Student: Ferrous iron transport protein A, a bacterial protein, poses a chemical problem: at this site, hydrophobic side chains sit among glutamates, so a nanobody must cover greasy surface without stranding charges away from water.

The target is: MSNSSNSNPPVPLDTLPLGSKCRIEFFAEETESLIRLMEMGLIPGSVAVIERTAPLNSPFSLRLTGTTLAVRRDDASKVMVTLLDS

The starting nanobody is: QVQLVESGGGLVQAGGSLRLSCAASGSISSLSSMGWYRQAPGKERELVAAIGIETGATYYADSVKGRFTISRDNAKNTVYLQMNSLKPEDTAVYYCAALDLGTFKFYWGQGTQVTVSS

Predicted structure:
Amino acid sequence: MSNSSNSNPPVPLDTLPLGSKCRIEFFAEETESLIRLMEMGLIPGSVAVIERTAPLNSPFSLRLTGTTLAVRRDDASKVMVTLLDS
Amino acid sequence: QVQLVESGGGLVQAGGSLRLSCAASGSISSLSSMGWYRQAPGKERELVAAIGIETGATYYADSVKGRFTISRDNAKNTVYLQMNSLKPEDTAVYYCAALDLGTFKFYWGQGTQVTVSS
Repeated sequence: MSNSSNSNPPVPLDTLPLGSKCRIEFFAEETESLIRLMEMGLIPGSVAVIERTAPLNSPFSLRLTGTTLAVRRDDASKVMVTLLDS
Repeated sequence: QVQLVESGGGLVQAGGSLRLSCAASGSISSLSSMGWYRQAPGKERELVAAIGIETGATYYADSVKGRFTISRDNAKNTVYLQMNSLKPEDTAVYYCAALDLGTFKFYWGQGTQVTVSS
């Protein structure tokens, strides 16, 4: 049982640095692109690692188990995540 | 699918309290989270509070931290928002929402008006 979950509220995915490990908790908004990402495995409960961020309008690269997803910065700002300890 | 029914909105003086309820029914076995959004006139809808069904994790917008509390009654599939120390800027239509992983869709309630007079 983790002792950090109650005092560590979810934050937008796009605020976390490269290499961060996080768990998807909530979506701040419903969009068509986020629904497609959910269908590809970006759902609450999933664990992801931020592999790469790129400047200006470039998508985030998220590593899930066995796959990598490109997530637009606009969408990343709407994905609420909990930073996980390594 | 999923039907969400809100209740508990109304008119209250600043500093007062209200408790919103949202009862979920239908095909609810795949719900992953439930939460409350609000929309004031001329503004975009914003997430106020959310709770994870499986994990119990909670989220609150900075503007409501310490004043609002989200909770869930697992036996009744009902989520509550206890709103204390209400301010005029909390005036909005409050919507219950749930994410269903069986359909990959958000489901929304009809909304309940909360009006805080100064």

Tutor: All the structures and binding outcomes here are computed predictions, not measurements. Numbering runs sequentially along each chain, not by an antibody scheme.

Student: I'm tempted to drop T58I with Y59K. Would I miss a better binder?

Tutor: No, predicted binding declines sharply. In the binder's CDR2, Tyr59 rests against target Pro10, Phe26 and Met80, while Thr58 only grazes the first two. The variant has no reliable placement on the target. Trading a ring for a charge on that nonpolar patch may be the cost.

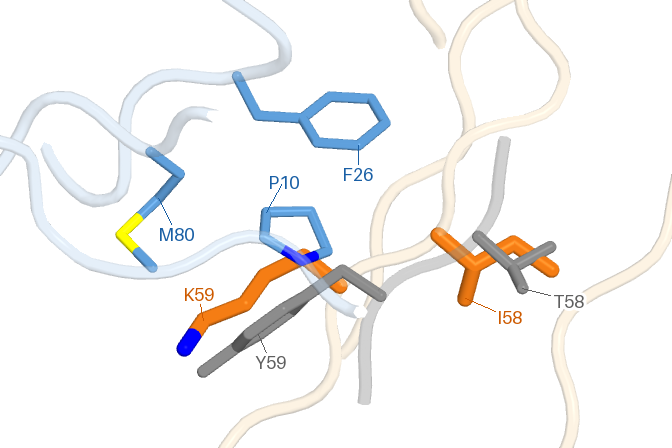
T58I and Y59K are shown near target Pro10, Phe26 and Met80, with old side chains gray, new ones orange and target residues blue. These views use one predicted model apiece and draw its polar contacts as dashes; a bond that most other predictions lack is treated as absent in the text.

Student: Say we engineer in A50L and Y59I. Gain, loss, or no real change?

Tutor: A large predicted loss, with no dependable pose. CDR2 Ala50 lies against target Phe26 in the parent. Leucine may crowd that ring, and isoleucine, though hydrophobic, lacks tyrosine's flat face.

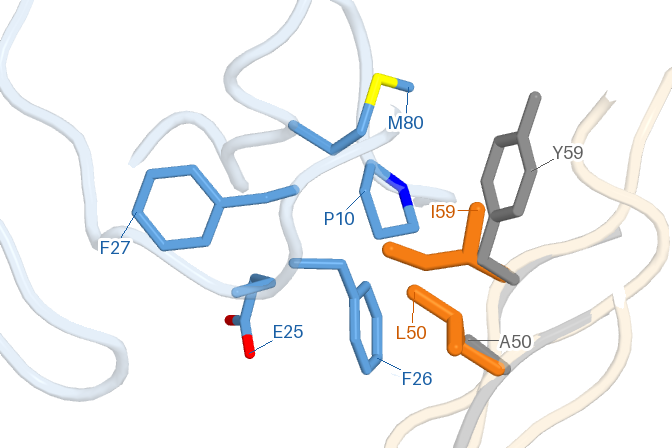
A50L and Y59I are laid onto the parent's pose near target Pro10, Phe26 and Met80.

Student: Do Y59L, L99I and F106I together gain affinity?

Tutor: No, predicted affinity falls steeply, and the new contacts are uncertain. In the parent's CDR3, Leu99 meets target Met38 and Pro44, and Phe106 meets target Phe27 and Glu30. With Tyr59 also replaced, both loops lose a ring, so greasiness alone seems insufficient.

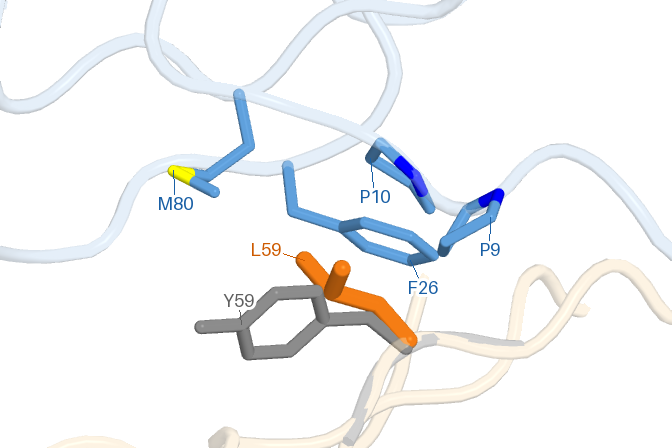
Y59L is laid onto the parent's pose beside target Pro10, Phe26 and Met80.

Student: Rank A50I with Y59S against the parent. Which binds more strongly?

Tutor: The parent, by a wide predicted margin; the variant finds no convincing fit. Serine is probably too short to cover the patch under binder Tyr59, while branched isoleucine may not fit where alanine meets target Phe26.

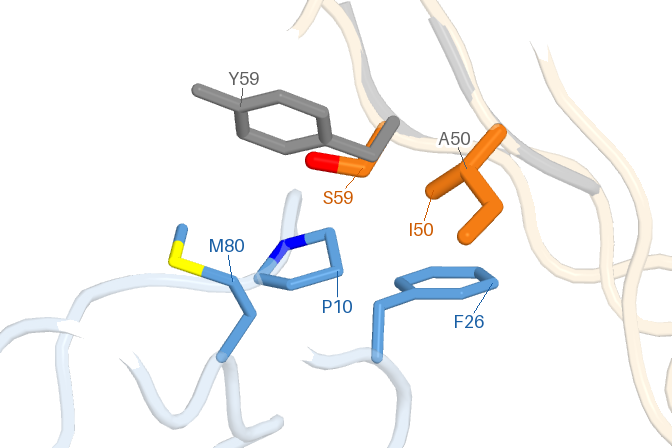
A50I and Y59S are overlaid on the parent's pose near target Pro10, Phe26 and Met80.

Student: Would skipping F104I with F106L mean missing a better binder?

Tutor: No, it is expected to bind far worse. The parent's CDR3 Phe104 covers target Met38 and Glu39 on a helix, and Ile43 just beyond. The variant cannot be placed with confidence, perhaps because smaller aliphatic side chains cover less than the phenyl rings do.

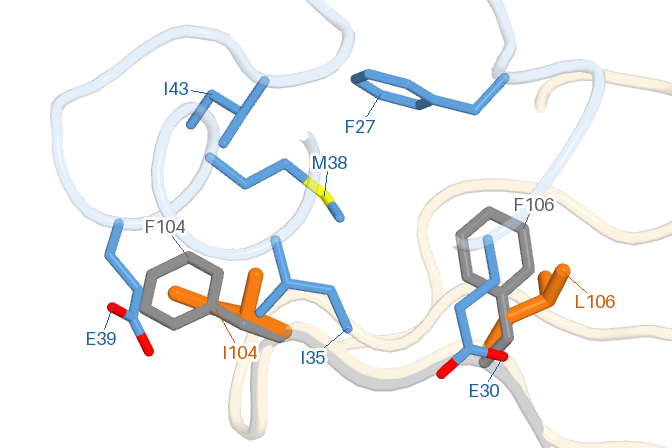
F104I and F106L are overlaid on the parent's pose near target Phe27, Glu30, Met38 and Ile43.

Student: Suppose we introduce L99I and F106N. Gain, loss, or neither?

Tutor: A heavy computed loss, without a settled pose. Asparagine puts a small polar amide where binder Phe106 meets target Phe27, and isoleucine changes the shape offered to target Met38 and Pro44. Their effects cannot be separated.

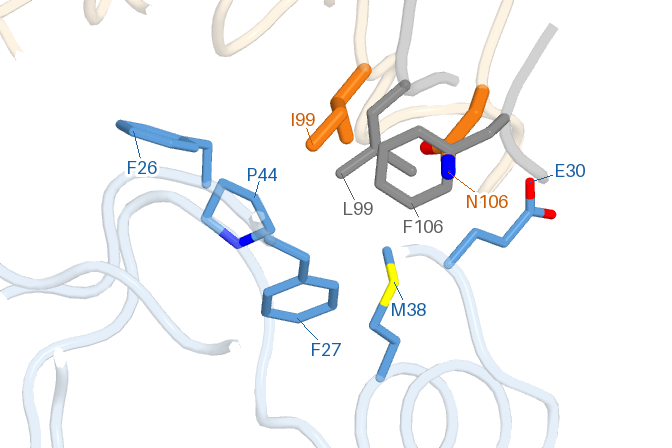
L99I and F106N are shown with target Phe27, Glu30, Met38 and Pro44.

Student: Is S32A with T58W and L101I a gain-of-affinity combination?

Tutor: Yes, predicted affinity improves greatly, and this becomes the parent. Where Thr58 hardly reaches the target, binder Trp58 lies against target Asn6 and hydrogen-bonds to it through the backbone. CDR1 Ala32 keeps serine's contact with target Pro44, and CDR3 Ile101 keeps leucine's with target Ile43. Binder Leu47 and Ala57 also gain contacts, with target Ala28 and Phe26 respectively. The broad indole is a plausible contributor, but it is not tested alone.

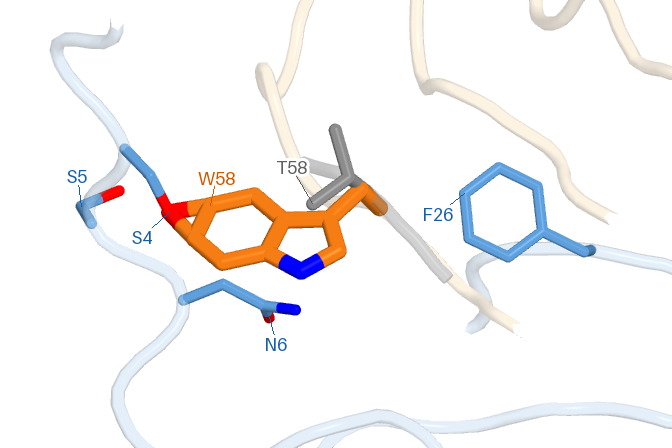
T58W is shown with target Ser4, Ser5, Asn6 and Phe26.

Student: How does A57F with W58T rank against this parent?

Tutor: The parent is predicted to be far stronger, and the variant's position is unresolved. Binder Ala57 sits against target Glu25 and Phe26, where phenylalanine may not fit, and threonine presumably gives up tryptophan's packing against target Asn6.

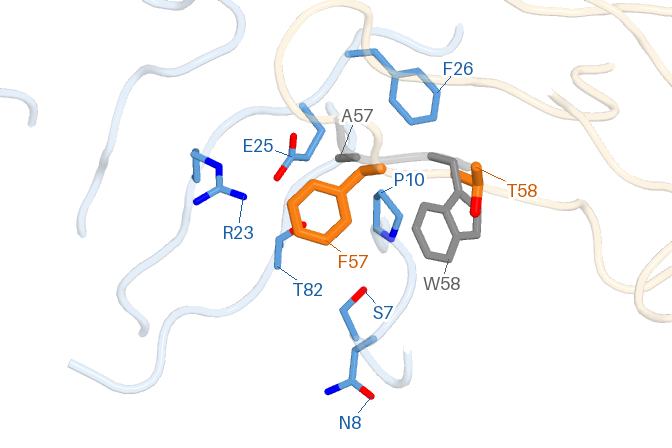
A57F and W58T are shown near target Pro10, Arg23, Glu25 and Phe26.

Student: I'm inclined to drop A50M with G52F and W58L. Would I lose a better binder?

Tutor: No, modelled binding is much poorer, with no trustworthy pose. Binder Ala50 touches target Phe26, and CDR2 Gly52 just brushes it. Enlarging both could crowd that ring, while the indole beside target Asn6 is also removed.

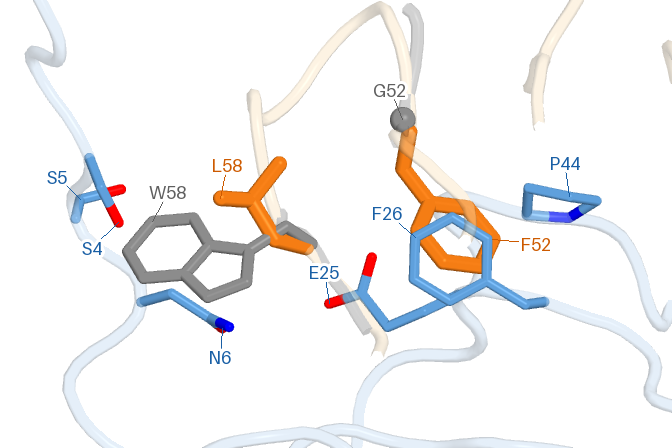
G52F and W58L are laid onto the parent's pose near target Asn6, Glu25, Phe26 and Pro44.

Student: Say we build in F104R and F106Y. Gain, loss, or no change?

Tutor: A large predicted loss. Arginine might seem suited to target Glu39, but no reliable pose supports a salt bridge, and the ring it replaces also covers nonpolar target Met38. Tyrosine adds a hydroxyl that may be awkward to bury near target Phe27. Either swap could be responsible.

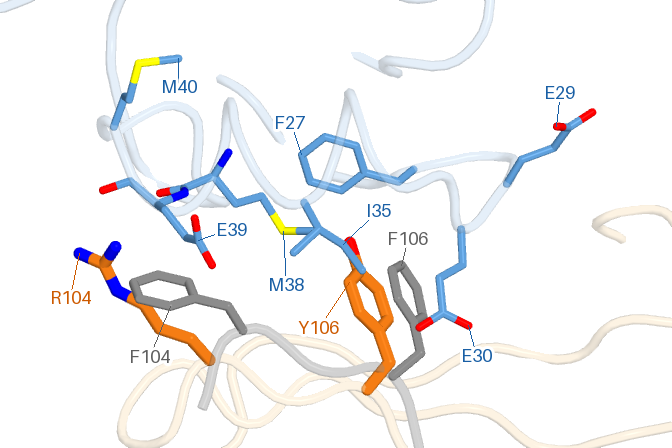
F104R and F106Y are laid onto the parent's pose near target Phe27, Glu30, Met38 and Glu39.

Student: Does S33W with W58S raise affinity?

Tutor: No, computed affinity drops greatly, leaving no clear bound arrangement. CDR1 Ser33 is another small residue against target Phe26, so tryptophan may be too bulky there. Serine at binder position 58 probably also forfeits the packing against target Asn6.

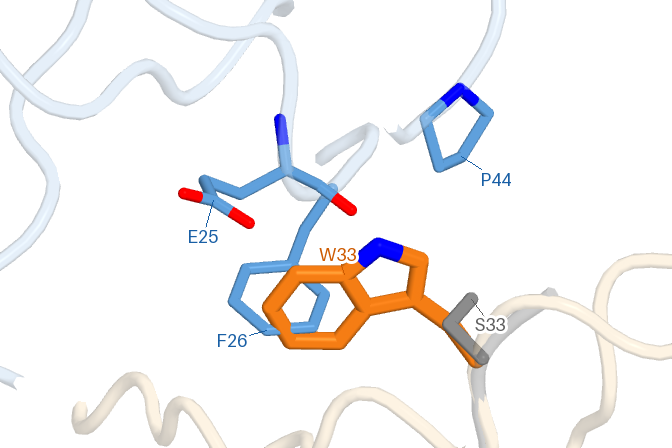
S33W is overlaid on the parent's pose beside target Glu25, Phe26 and Pro44.

Student: Rank I51E with Y59W against the parent. Which is stronger?

Tutor: The parent is predicted to bind more strongly. Binder Trp59 keeps tyrosine's contacts and adds a hydrogen bond to the backbone of target Pro10. CDR2 Ile51 only skims target Phe26, and Glu51 makes no lasting contact. Elsewhere, binder Ala57 loses its packing against target Phe26, and framework Trp108 its hydrogen bond to target Glu30. Those losses may outweigh the relief of binder Glu44 no longer lying near like-charged target Glu29.

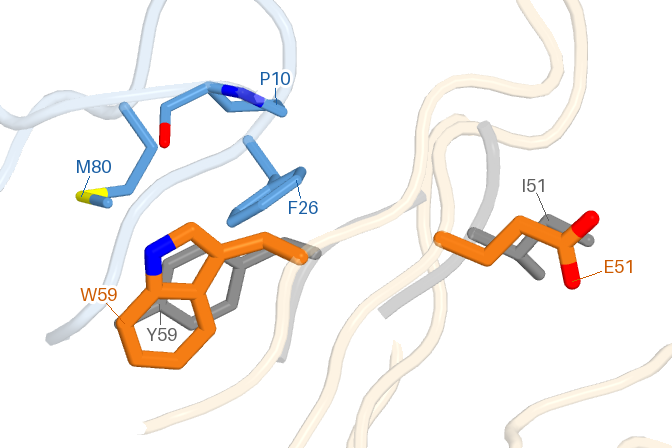
I51E and Y59W are shown with target Pro10, Phe26 and Met80.

Student: I'm tempted to drop E54V with G56P. Would I miss a better binder?

Tutor: Yes, keep it; predicted binding improves, and it becomes the parent. In CDR2, Glu54 has no stable target contact, whereas Val54 settles against target Pro44, a natural nonpolar pairing. Binder Pro56 lightly touches target Arg23, unlike the glycine, and may stiffen the loop. Binder Phe106 also gains a backbone hydrogen bond to target Glu30.

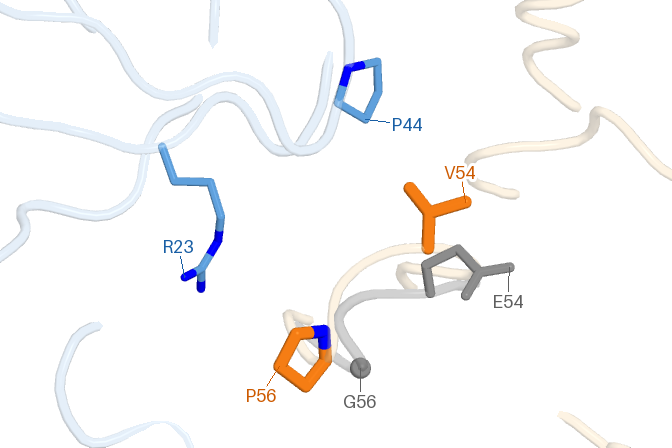
E54V and G56P are shown with target Arg23 and Pro44.

Student: Suppose we make Y59D and F104V. Gain, loss, or neither?

Tutor: A severe predicted loss, with no credible pose. Aspartate brings a charge to the target's Pro10, Phe26 and Met80 patch, and valine has less reach than phenylalanine toward target Met38 and Glu39. Both plausibly hurt.

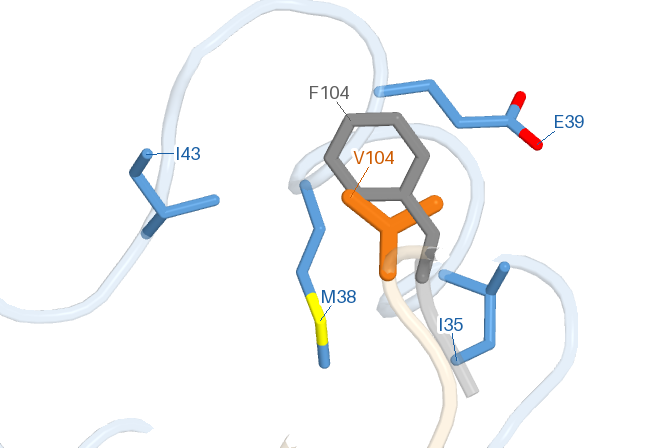
F104V is laid onto the parent's pose near target Ile35, Met38, Glu39 and Ile43.

Student: Is P56G with W58T a gain in affinity?

Tutor: No, expected affinity is far lower. The parent's Trp58 lies along target Ser4, Ser5 and Asn6, whereas Thr58 merely grazes target Pro9 and Pro10, and Gly56 holds no steady contact. Binder Ser33 and Val54 also lose their packing against target Phe26 and Pro44 respectively, although binder Glu44 moves clear of target Glu29. This suggests that the tryptophan, the proline or both help seat neighboring residues.

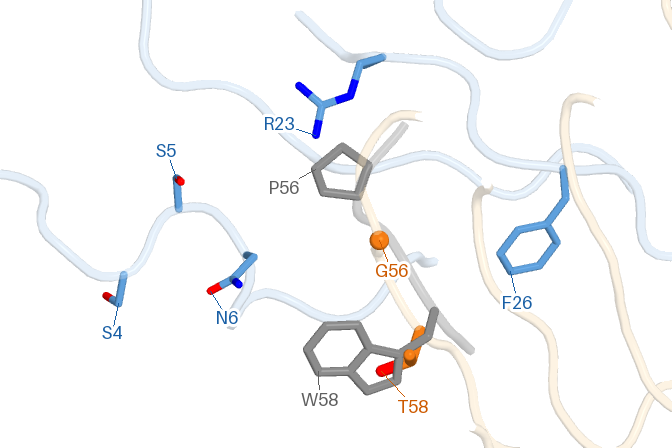
P56G and W58T are shown near target Ser4, Ser5, Asn6 and Arg23.

Student: Rank Y59W with L99V against the parent. Which binds more strongly?

Tutor: The variant appears stronger in the prediction, and both swaps are kept. Binder Trp59 covers target Pro10, Phe26 and Met80 as tyrosine does, and binder Val99 retains leucine's contacts with target Phe27, Met38 and Pro44. Binder Phe106 gains target Ile35 but loses its backbone hydrogen bond to target Glu30. These contacts do not clearly explain the gain. Since Y59W is tolerated here, I51E looks the likelier cause of the earlier decline, though the parents differ.

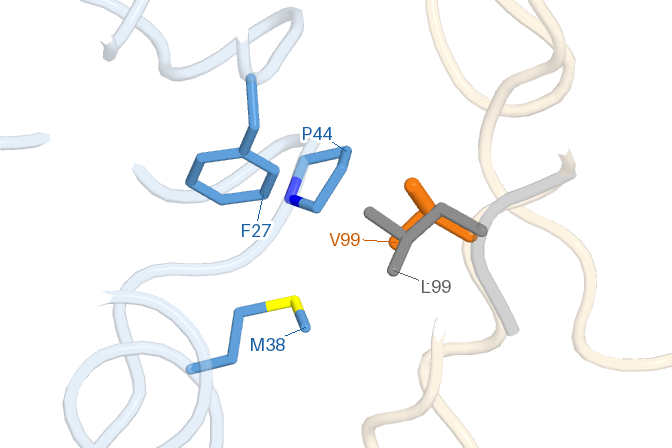
L99V is shown with target Phe27, Met38 and Pro44.

Student: Which design is best overall?

Tutor: That latest variant, with a confidently modelled interface and far better predicted binding than the start. It carries S32A, E54V, G56P, T58W, Y59W, L99V and L101I.

Its sequence is: QVQLVESGGGLVQAGGSLRLSCAASGSISSLASMGWYRQAPGKERELVAAIGIVTPAWWYADSVKGRFTISRDNAKNTVYLQMNSLKPEDTAVYYCAAVDIGTFKFYWGQGTQVTVSS

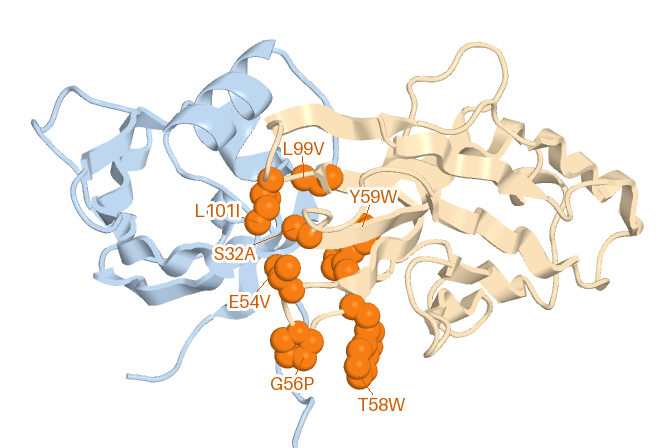
The final complex shows the target in pale blue and the binder in pale orange, with side chains that differ from the start as orange spheres.

Student: So what does this target want from a binder?

Tutor: The predictions favor broad aromatic side chains with small neighbors. In CDR2, that means Trp58 beside target Asn6, and tyrosine or tryptophan at 59 over target Pro10, Phe26 and Met80, with binder positions 33, 50, 52 and 57 kept small around that phenylalanine.

In CDR3, they favor Phe104 and Phe106 across the target's Phe27, Ile35, Met38 and Ile43. Modest nonpolar residues at binder positions 32, 54, 99 and 101 suit the target's Ile43 and Pro44 loop. Framework Tyr37 and Trp108 supply hydrogen bonds to the target's Phe27 backbone and Glu30 respectively, though no swap tests them.

The predictions disfavor replacing the binder's rings at 58, 59, 104 and 106 with aliphatic, small polar or charged residues, and adding bulk at the small positions around target Phe26. Every variant combines swaps, so these patterns are firmer than the verdict on any single position.